# Editing an antibody Fv against a Streptococcus dysgalactiae chromosome partition protein

The starting design is an antibody Fv that sits across helices and loops of the chromosome partition protein, whose sequence here may be a single domain.

Target: MKESFKTNIEHSYDENYMEEVVRQTLALSNEKGNLMIEYDSLINKGHKLSVPVERNELAEYNLQDLKQIVKDLQSSRR

Starting design: VH: EVQLQQSGAELVKPGASVKLSCTASGFSSIPQSMHWVKQRPEQGLEWIGRINLDQDITKYDPKFQGKATITADTSSNSAYLQLSSLTSEDTAVYYCSRADYNEYQEYWGQGTLVTVSA VL: DIQMTQSPSSLSASLGGKVTITCKASQDISNYLAWYQHKPGKGPRLLIHYADTLLPGIPSRFSGSGSGRDYSFSISNLEPEDIATYYCLQTYDGRTFGGGTKLEIK

Here is the predicted structure of the unmutated complex.
């Protein structure tokens, strides 16, 4: 299950399709993770933020809202 | 004007259930979770849980799992706290709270007193 | 689950003096730590978030510091309005209040 699914095994699977689903899922997870790291970094540099948010709640925002929060934070101190 | 308005005081019998409400108005567009907090004079403040309105995701302090149920109705901008199987330990003031993203402020409701008495 | 140990449970201090309150988390909470003031008959008031960042409008005589598991909160130049109970709150995973510190001015 790590990297791919084979078409010849697939009664229920298309190996190329499942590879792409896994790749896209990992890319989305990494983008949120990178935004959360950027969030923490900006806070530590003294950027002004709206009120406190539970750290683990950041992952519950949809990607668009999280991007907007980080963008606002990037511009808040400058 | 940003505010949270909570439902009125409750006097209830042991073993019953109660449902408290908290209605938000004037908050900014990026949603912030609604939190519920229990306050007993000698026990301090205890976080009960929160609800993320965009994802309809709840999280509870383990001490309140099974006791508390948090729900929301986005059409009325309201959140609810239901407390089940009430005992004298549930006698407290219950607050809702929510931050406003644009105002850099955290808002609290006025509190709802629940009294559990035989 | 994250536990918060707040010390002391009560303090008595003189006007114009300084007090310090500490909180210790059961794990690293990466500065996701807030400080609240709570007066009877009112809702809690958020003073500091991210361990050391004052909210707008909060006087600079309030301060916070710390990292990892260990955090401190101080009030300098104490005023009568500072009579309250103070709480830390971790905001790393869920929320957990400390036990509170009741401040009296003698």
């Amino acid at each position: 299950m790590k990297e791919s699914f084979k078409t010849n095994i697939e009664h229920s699977y298309d190996e190329n399709y499942m590879e792409e689903v896994v790749r896209q899922t990992l890319a989305l997870s990494n983008e949120k993770g990178n935004l959360m790291i950027e969030y923490d970094s900006l806070i530590n540099k003294g950027h002004k933020l709206s009120v406190p948010v539970e750290r683990n709640e950041l992952a519950e925002y949809n990607l668009q809202d999280l991007k907007q929060i980080v963008k606002d934070l990037q511009s808040s101190r400058r | 004007e940003v505010q949270l308005q909570q439902s009125g005081a409750e006097l209830v019998k042991p073993g019953a259930s109660v449902k408290l409400s908290c209605t938000a108005s004037g908050f900014s567009s990026i949603p912030q979770s609604m939190h519920w907090v229990k306050q007993r004079p000698e026990q301090g403040l205890e976080w009960i849980g929160r609800i993320n309105l965009d994802q309809d995701i709840t999280k509870y302090d383990p001490k309140f799992q099974g006791k508390a149920t948090i729900t929301a109705d986005t059409s009325s901008n309201s959140a609810y706290l239901q407390l089940s199987s009430l005992t004298s330990e549930d006698t407290a003031v219950y607050y809702c709270s929510r931050a406003d993203y644009n105002e850099y402020q955290e808002y609290w409701g006025q509190g709802t007193l629940v009294t559990v008495s035989a | 689950d994250i536990q918060m140990t707040q010390s002391p449970s009560s303090l008595s201090a003189s006007l114009g003096g300084k007090v310090t309150i500490t909180c210790k988390a059961s794990q690293d909470i990466s500065n996701y730590l807030a400080w609240y003031q709570h007066k009877p008959g009112k809702g809690p008031r958020l003073l500091i978030h991210y361990a050391d960042t004052l909210l707008p409008g909060i006087p600079s005589r309030f301060s916070g510091s710390g990292s990892g598991r260990d955090y401190s909160f101080s009030i300098s130049n104490l005023e009568p309005e500072d009579i309250a109970t103070y709480y830390c709150l971790q905001t790393y995973d869920g929320r957990t209040f400390g036990g509170g510190t009741k401040l009296e001015i003698k």

All structures and binding outcomes here are computed, and none has been measured. Antibody residues are marked HC (heavy chain) or LC (light chain) and numbered sequentially along each chain. Unmarked residues are the target's.

The light chain covers Y39, I43 and the stretch from L49 to N56. The heavy chain faces the acidic E54, E57 and E60, while its CDR-H3 reaches S50, V51, I69 and D72.

## 1. HC S33I + LC T91G

HC S33 in CDR-H1 hydrogen-bonds to E57, and LC T91 in CDR-L3 pairs backbone to backbone with R55. Think of these edits as a predicted downgrade to binding. No reliable pose emerges, so neither the new contacts nor each edit's share can be judged.

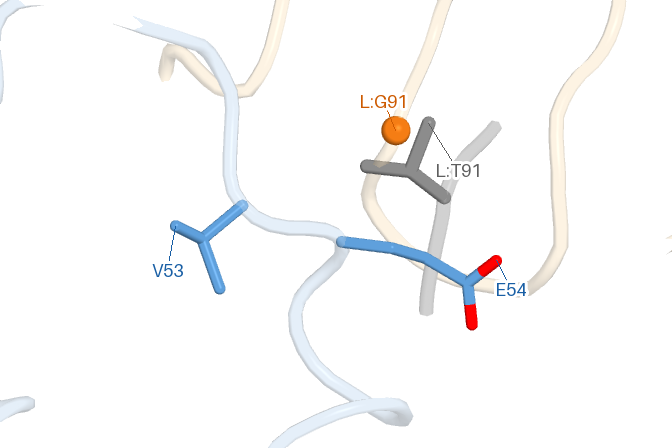
LC T91G near target V53 and E54, with the old side chain gray, the new one orange and target residues blue. Throughout, dashed lines are the polar contacts of just the one model drawn; the text follows the consensus of the predictions, so the two can differ.

## 2. HC Y101V + HC Y104K

In CDR-H3, HC Y101 rests against I69 and D72, hydrogen-bonding to the latter, and HC Y104 lies on S50. The computed verdict is a gain, and both edits are carried forward.

HC V101 touches V51 and D72, HC K104 stays on S50, and HC R50 gains a salt bridge to E57. Shedding aromatic bulk may let the loop settle, though neither edit is tested alone.

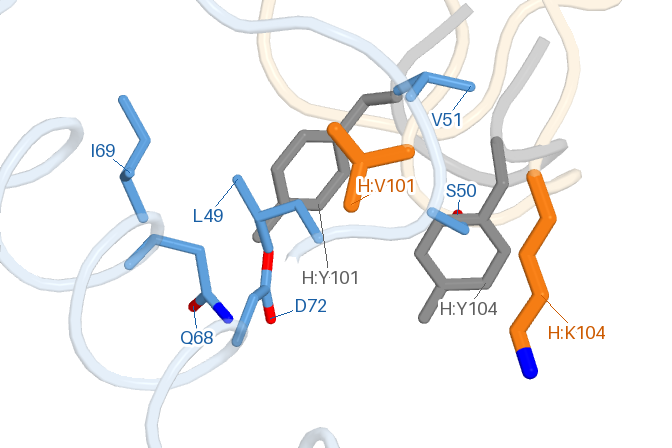
HC Y101V + HC Y104K with target L49, S50, V51, Q68, I69 and D72.

## 3. HC I30T

HC I30 in CDR-H1 nestles against Y61, D65, Q68 and I69. The model suggests that this edit leaves affinity much lower than in the best design so far.

Threonine trades that packing for a hydrogen bond to D65, while HC R50 and HC N52 lose their bonds to E57. In this pose, the polar contact seems poor compensation.

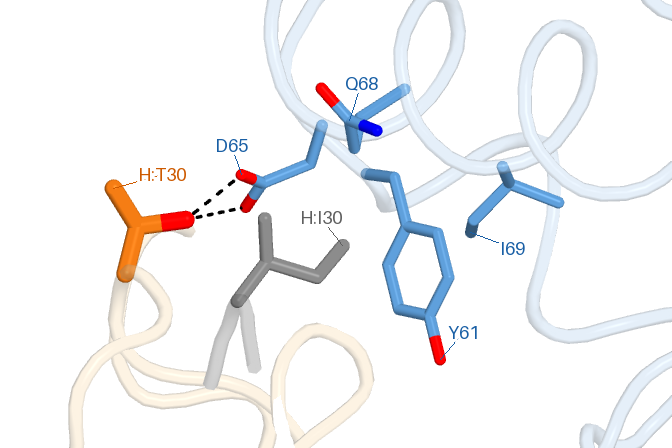
HC I30T with target Y61, D65, Q68 and I69.

## 4. HC A99L + LC T91G

HC A99 in CDR-H3 touches V51, and LC T91 bonds to R55 through its backbone. Calculations indicate that the pair strongly disfavors complex formation.

Leucine reaches P52 as well as V51, and glycine keeps the backbone bond, but HC I30 loses Y61, D65 and Q68. This variant cannot apportion the loss between the edits.

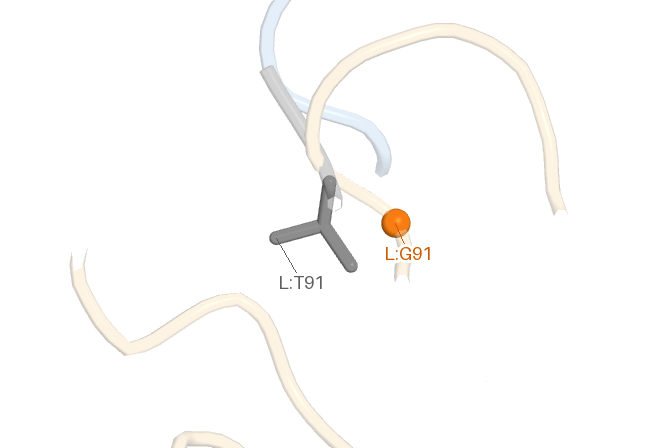
LC T91G, with no target residue close enough to draw.

## 5. LC Y92S

LC Y92 in CDR-L3 lies against R55 and shares a backbone hydrogen bond with N56. With serine here, the binder is predicted to bind far less strongly. The pose becomes uncertain. Plausibly, the ring gives the arginine a broad surface that serine cannot supply.

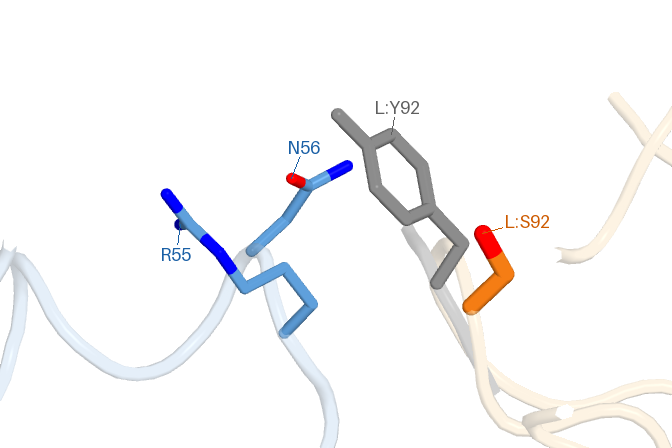
LC Y92S with target R55 and N56.

## 6. LC T91G

This edit alone removes the side chain from the residue whose backbone pairs with R55. Think of it as an expected downgrade to binding. The backbone bond survives, while LC H49 loses S50. Glycine may loosen a loop that branched threonine helps hold in shape.

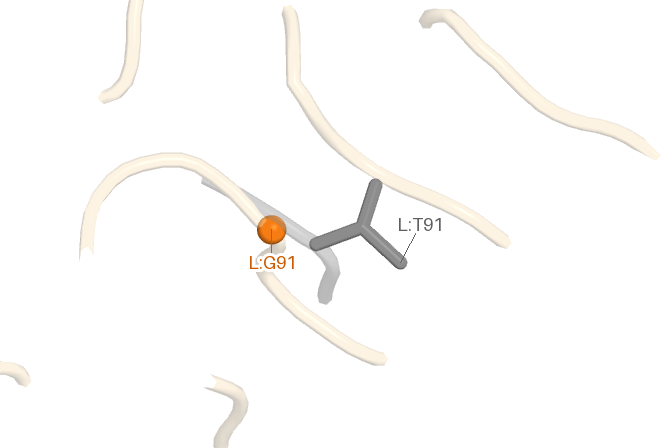
LC T91G, with no target residue near enough to show.

## 7. HC P31S

HC P31 in CDR-H1 only grazes Y61 and D65. The predicted verdict is a gain, and this becomes the best design so far.

Serine touches Y61 and N62 and hydrogen-bonds to D65 and the N62 backbone. HC S29 also bonds to D65, while HC I30 gives up packing. Unlike proline, serine has hydrogen-bond donors and a flexible backbone, which probably suit this polar patch.

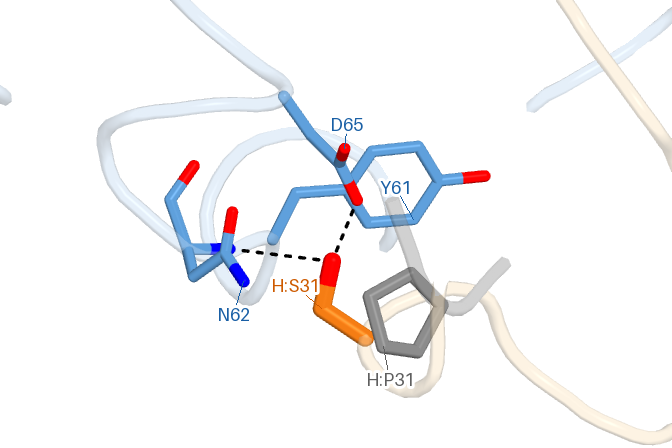
HC P31S with target Y61, N62 and D65, the old binder laid onto the new pose.

## 8. LC T53I

LC T53 in CDR-L2 touches and hydrogen-bonds to K48. The model suggests that isoleucine leaves affinity far lower than before.

It still touches K48 but cannot make the bond, and HC H35 loses its bond to E57. A polar residue may be preferable beside the lysine, though the lost bond need not be the whole explanation.

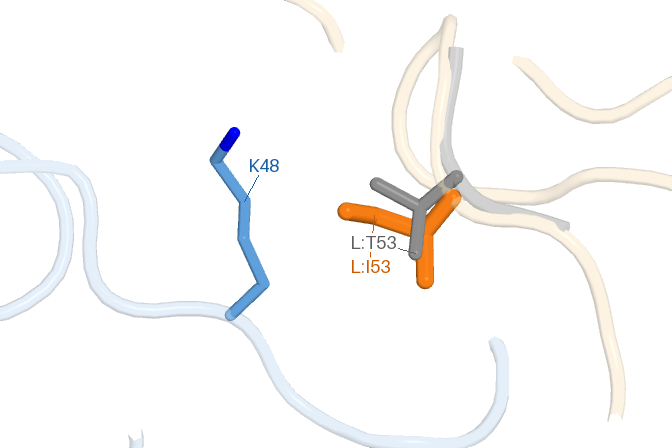
LC T53I with target K48.

## 9. HC A99L + LC G94L

HC A99 now only brushes V51 and V53, and LC G94 in CDR-L3 bonds to E54 through its backbone. Calculations indicate that the pair favors complex formation, so both edits are kept.

The pose shifts. HC L99 sits on V51 and P52, LC L94 retains the backbone bond, and HC Q32 gains a bond to D65. Better hydrophobic filling is plausible, but HC A99L also appears in losing variant 4, so the credit belongs to the pair.

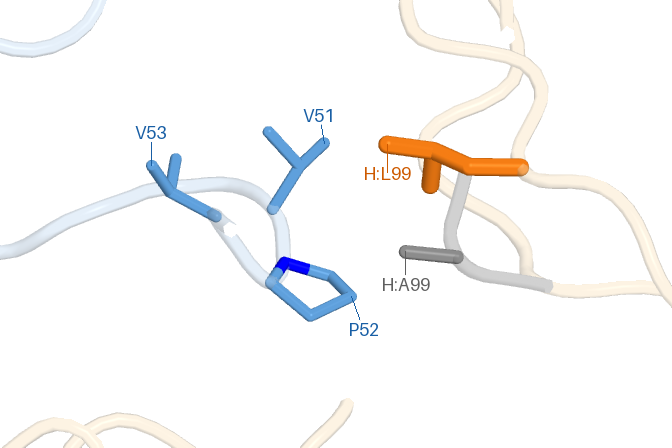
HC A99L with target V51, P52 and V53.

## 10. HC I30T + HC S33I

HC I30 now has no stable target contact, while HC S33 hydrogen-bonds to E57. Bearing both substitutions, the binder is expected to bind less strongly.

HC T30 bonds to N62 and, through its backbone, D65. HC I33 lies against E60 and Y61, and HC Q32 loses Y61 and D65. The new contacts apparently fail to repay the lost ones.

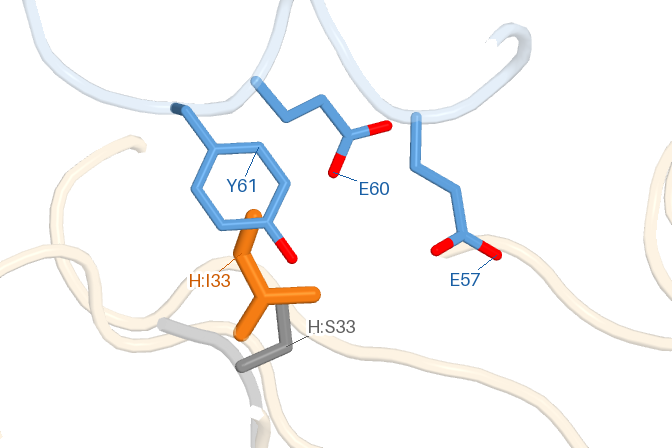
HC S33I with target E57, E60 and Y61.

## 11. HC L53I + LC T53I

HC L53 in CDR-H2 makes no lasting contact, and LC T53 now merely skims K48 and L49. Think of this pair as a large predicted downgrade.

HC I53 remains unengaged, LC I53 touches K48, and HC R50 loses its salt bridge to E57. The result echoes variant 8, but with no K48 hydrogen bond to lose, the local contacts do not explain it.

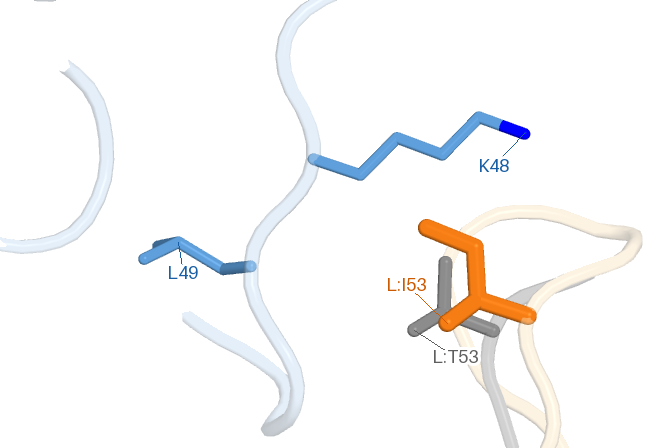
LC T53I with target K48 and L49.

## 12. HC S33I

Here the serine that hydrogen-bonds to E57 is replaced alone. The computed verdict is a large loss.

Isoleucine again meets E60 and Y61, and HC Q32 again loses its partners. A small hydroxyl side chain likely suits the carboxylate better than hydrocarbon bulk. Variant 10 suffers less, so HC I30T may cushion this edit.

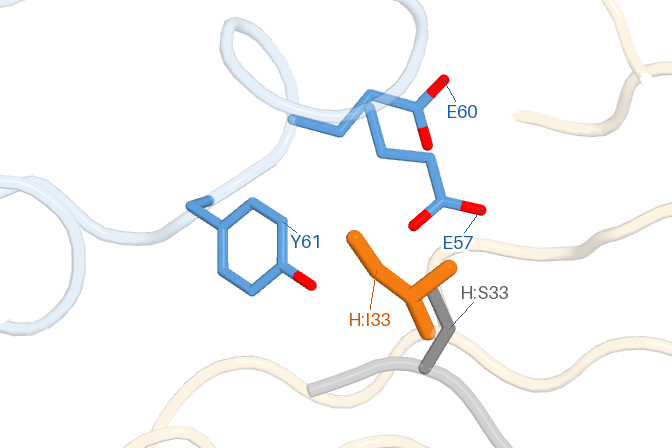
HC S33I with target E57, E60 and Y61.

## 13. LC T91G

In the best design so far, LC T91 bonds to the V53 backbone as well as that of R55. The model suggests that glycine leaves affinity much lower.

The R55 bond persists, but the V53 bond goes, as does the backbone bond between LC Y92 and N56. This fits the idea that threonine braces CDR-L3, with more to lose here than in variant 6.

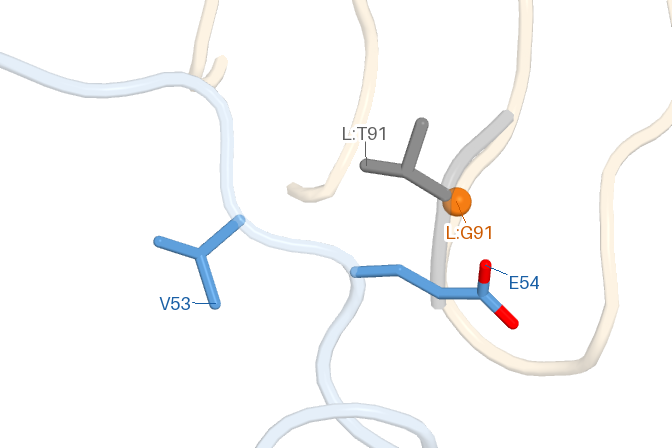
LC T91G with target V53 and E54.

## 14. HC I57T

HC I57 in CDR-H2 leans on E60. Calculations indicate that threonine strongly disfavors complex formation.

It hydrogen-bonds to E60, while HC V101 loses I69 and LC D93 loses packing on N56. Covering the glutamate's carbon chain may be worth more than a hydrogen bond that competes with water.

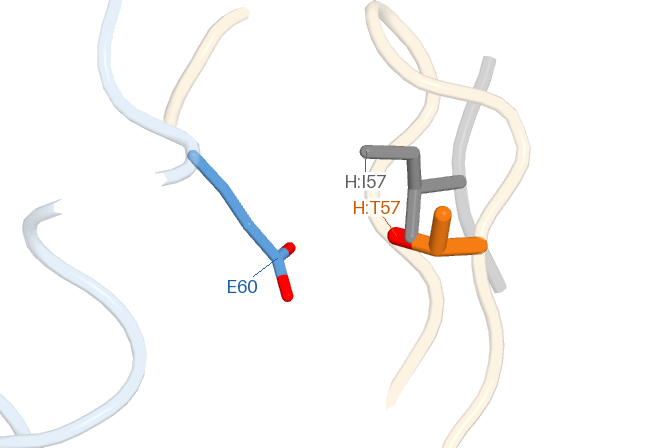
HC I57T with target E60.

## 15. LC D93G

LC D93 in CDR-L3 touches and hydrogen-bonds to N56. With glycine here, the binder is predicted to bind much less strongly.

Glycine scarcely reaches E54 or N56, and HC R50 loses its E57 salt bridge. Aspartate probably anchors the loop to the asparagine's amide, and glycine's flexibility may add to the cost.

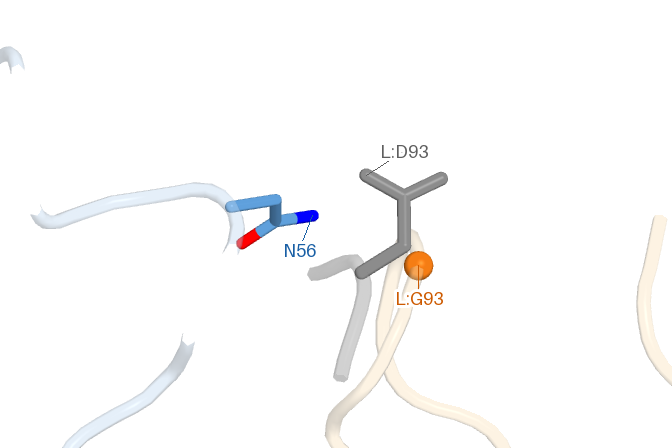
LC D93G with target N56.

## 16. HC E106F

HC E106 in CDR-H3 makes only glancing contact with P52. Think of this as a roughly neutral edit for predicted binding, and it is not kept.

Phenylalanine settles against P52, but LC T91 loses its V53 bond and HC R50 its packing on E54. The gains and losses may simply cancel.

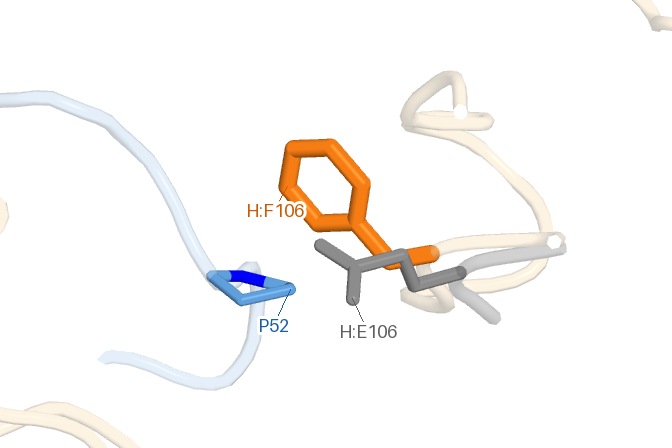
HC E106F with target P52.

## What this target wants

The overall best is variant 9, carrying HC P31S + HC A99L + HC Y101V + HC Y104K + LC G94L. It is predicted to bind far better than the start, with a confidently modelled interface.

Final design: VH: EVQLQQSGAELVKPGASVKLSCTASGFSSISQSMHWVKQRPEQGLEWIGRINLDQDITKYDPKFQGKATITADTSSNSAYLQLSSLTSEDTAVYYCSRLDVNEKQEYWGQGTLVTVSA VL: DIQMTQSPSSLSASLGGKVTITCKASQDISNYLAWYQHKPGKGPRLLIHYADTLLPGIPSRFSGSGSGRDYSFSISNLEPEDIATYYCLQTYDLRTFGGGTKLEIK

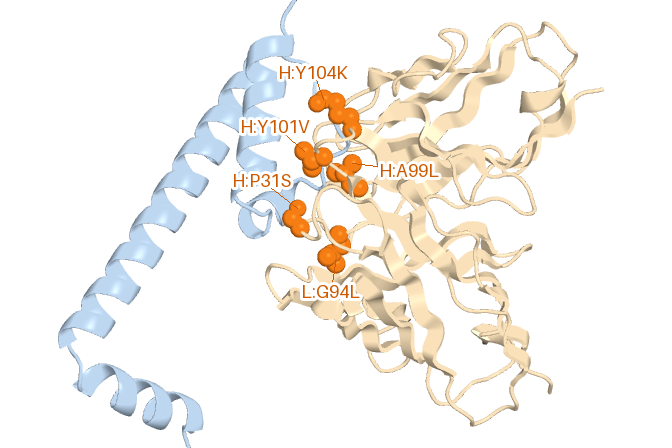
The final complex, with the target pale blue, the binder pale orange and side chains that differ from the start as orange spheres.

The predictions favor small polar residues in CDR-H1, with HC S31 at N62 and D65 and HC S33 at E57. Nearby, HC I57 supplies nonpolar cover for E60, and HC R50, never edited, forms salt bridges with E54, E57 and E60.

In CDR-H3 they favor aliphatic HC L99 on V51 and P52, compact HC V101 against D65, Q68 and I69, and positive HC K104, which ends up paired with D72. These all arrive through paired edits, as does LC L94, so their individual worth is uncertain.

On the light chain they favor keeping CDR-L3 fitted along V53 to N56, with threonine at LC 91, an aromatic ring at LC 92 for R55, and aspartate at LC 93 for N56.

They disfavor trimming those CDR-L3 side chains, placing isoleucine at HC 33 or LC 53, and trading the packing of HC I57 for a hydrogen bond.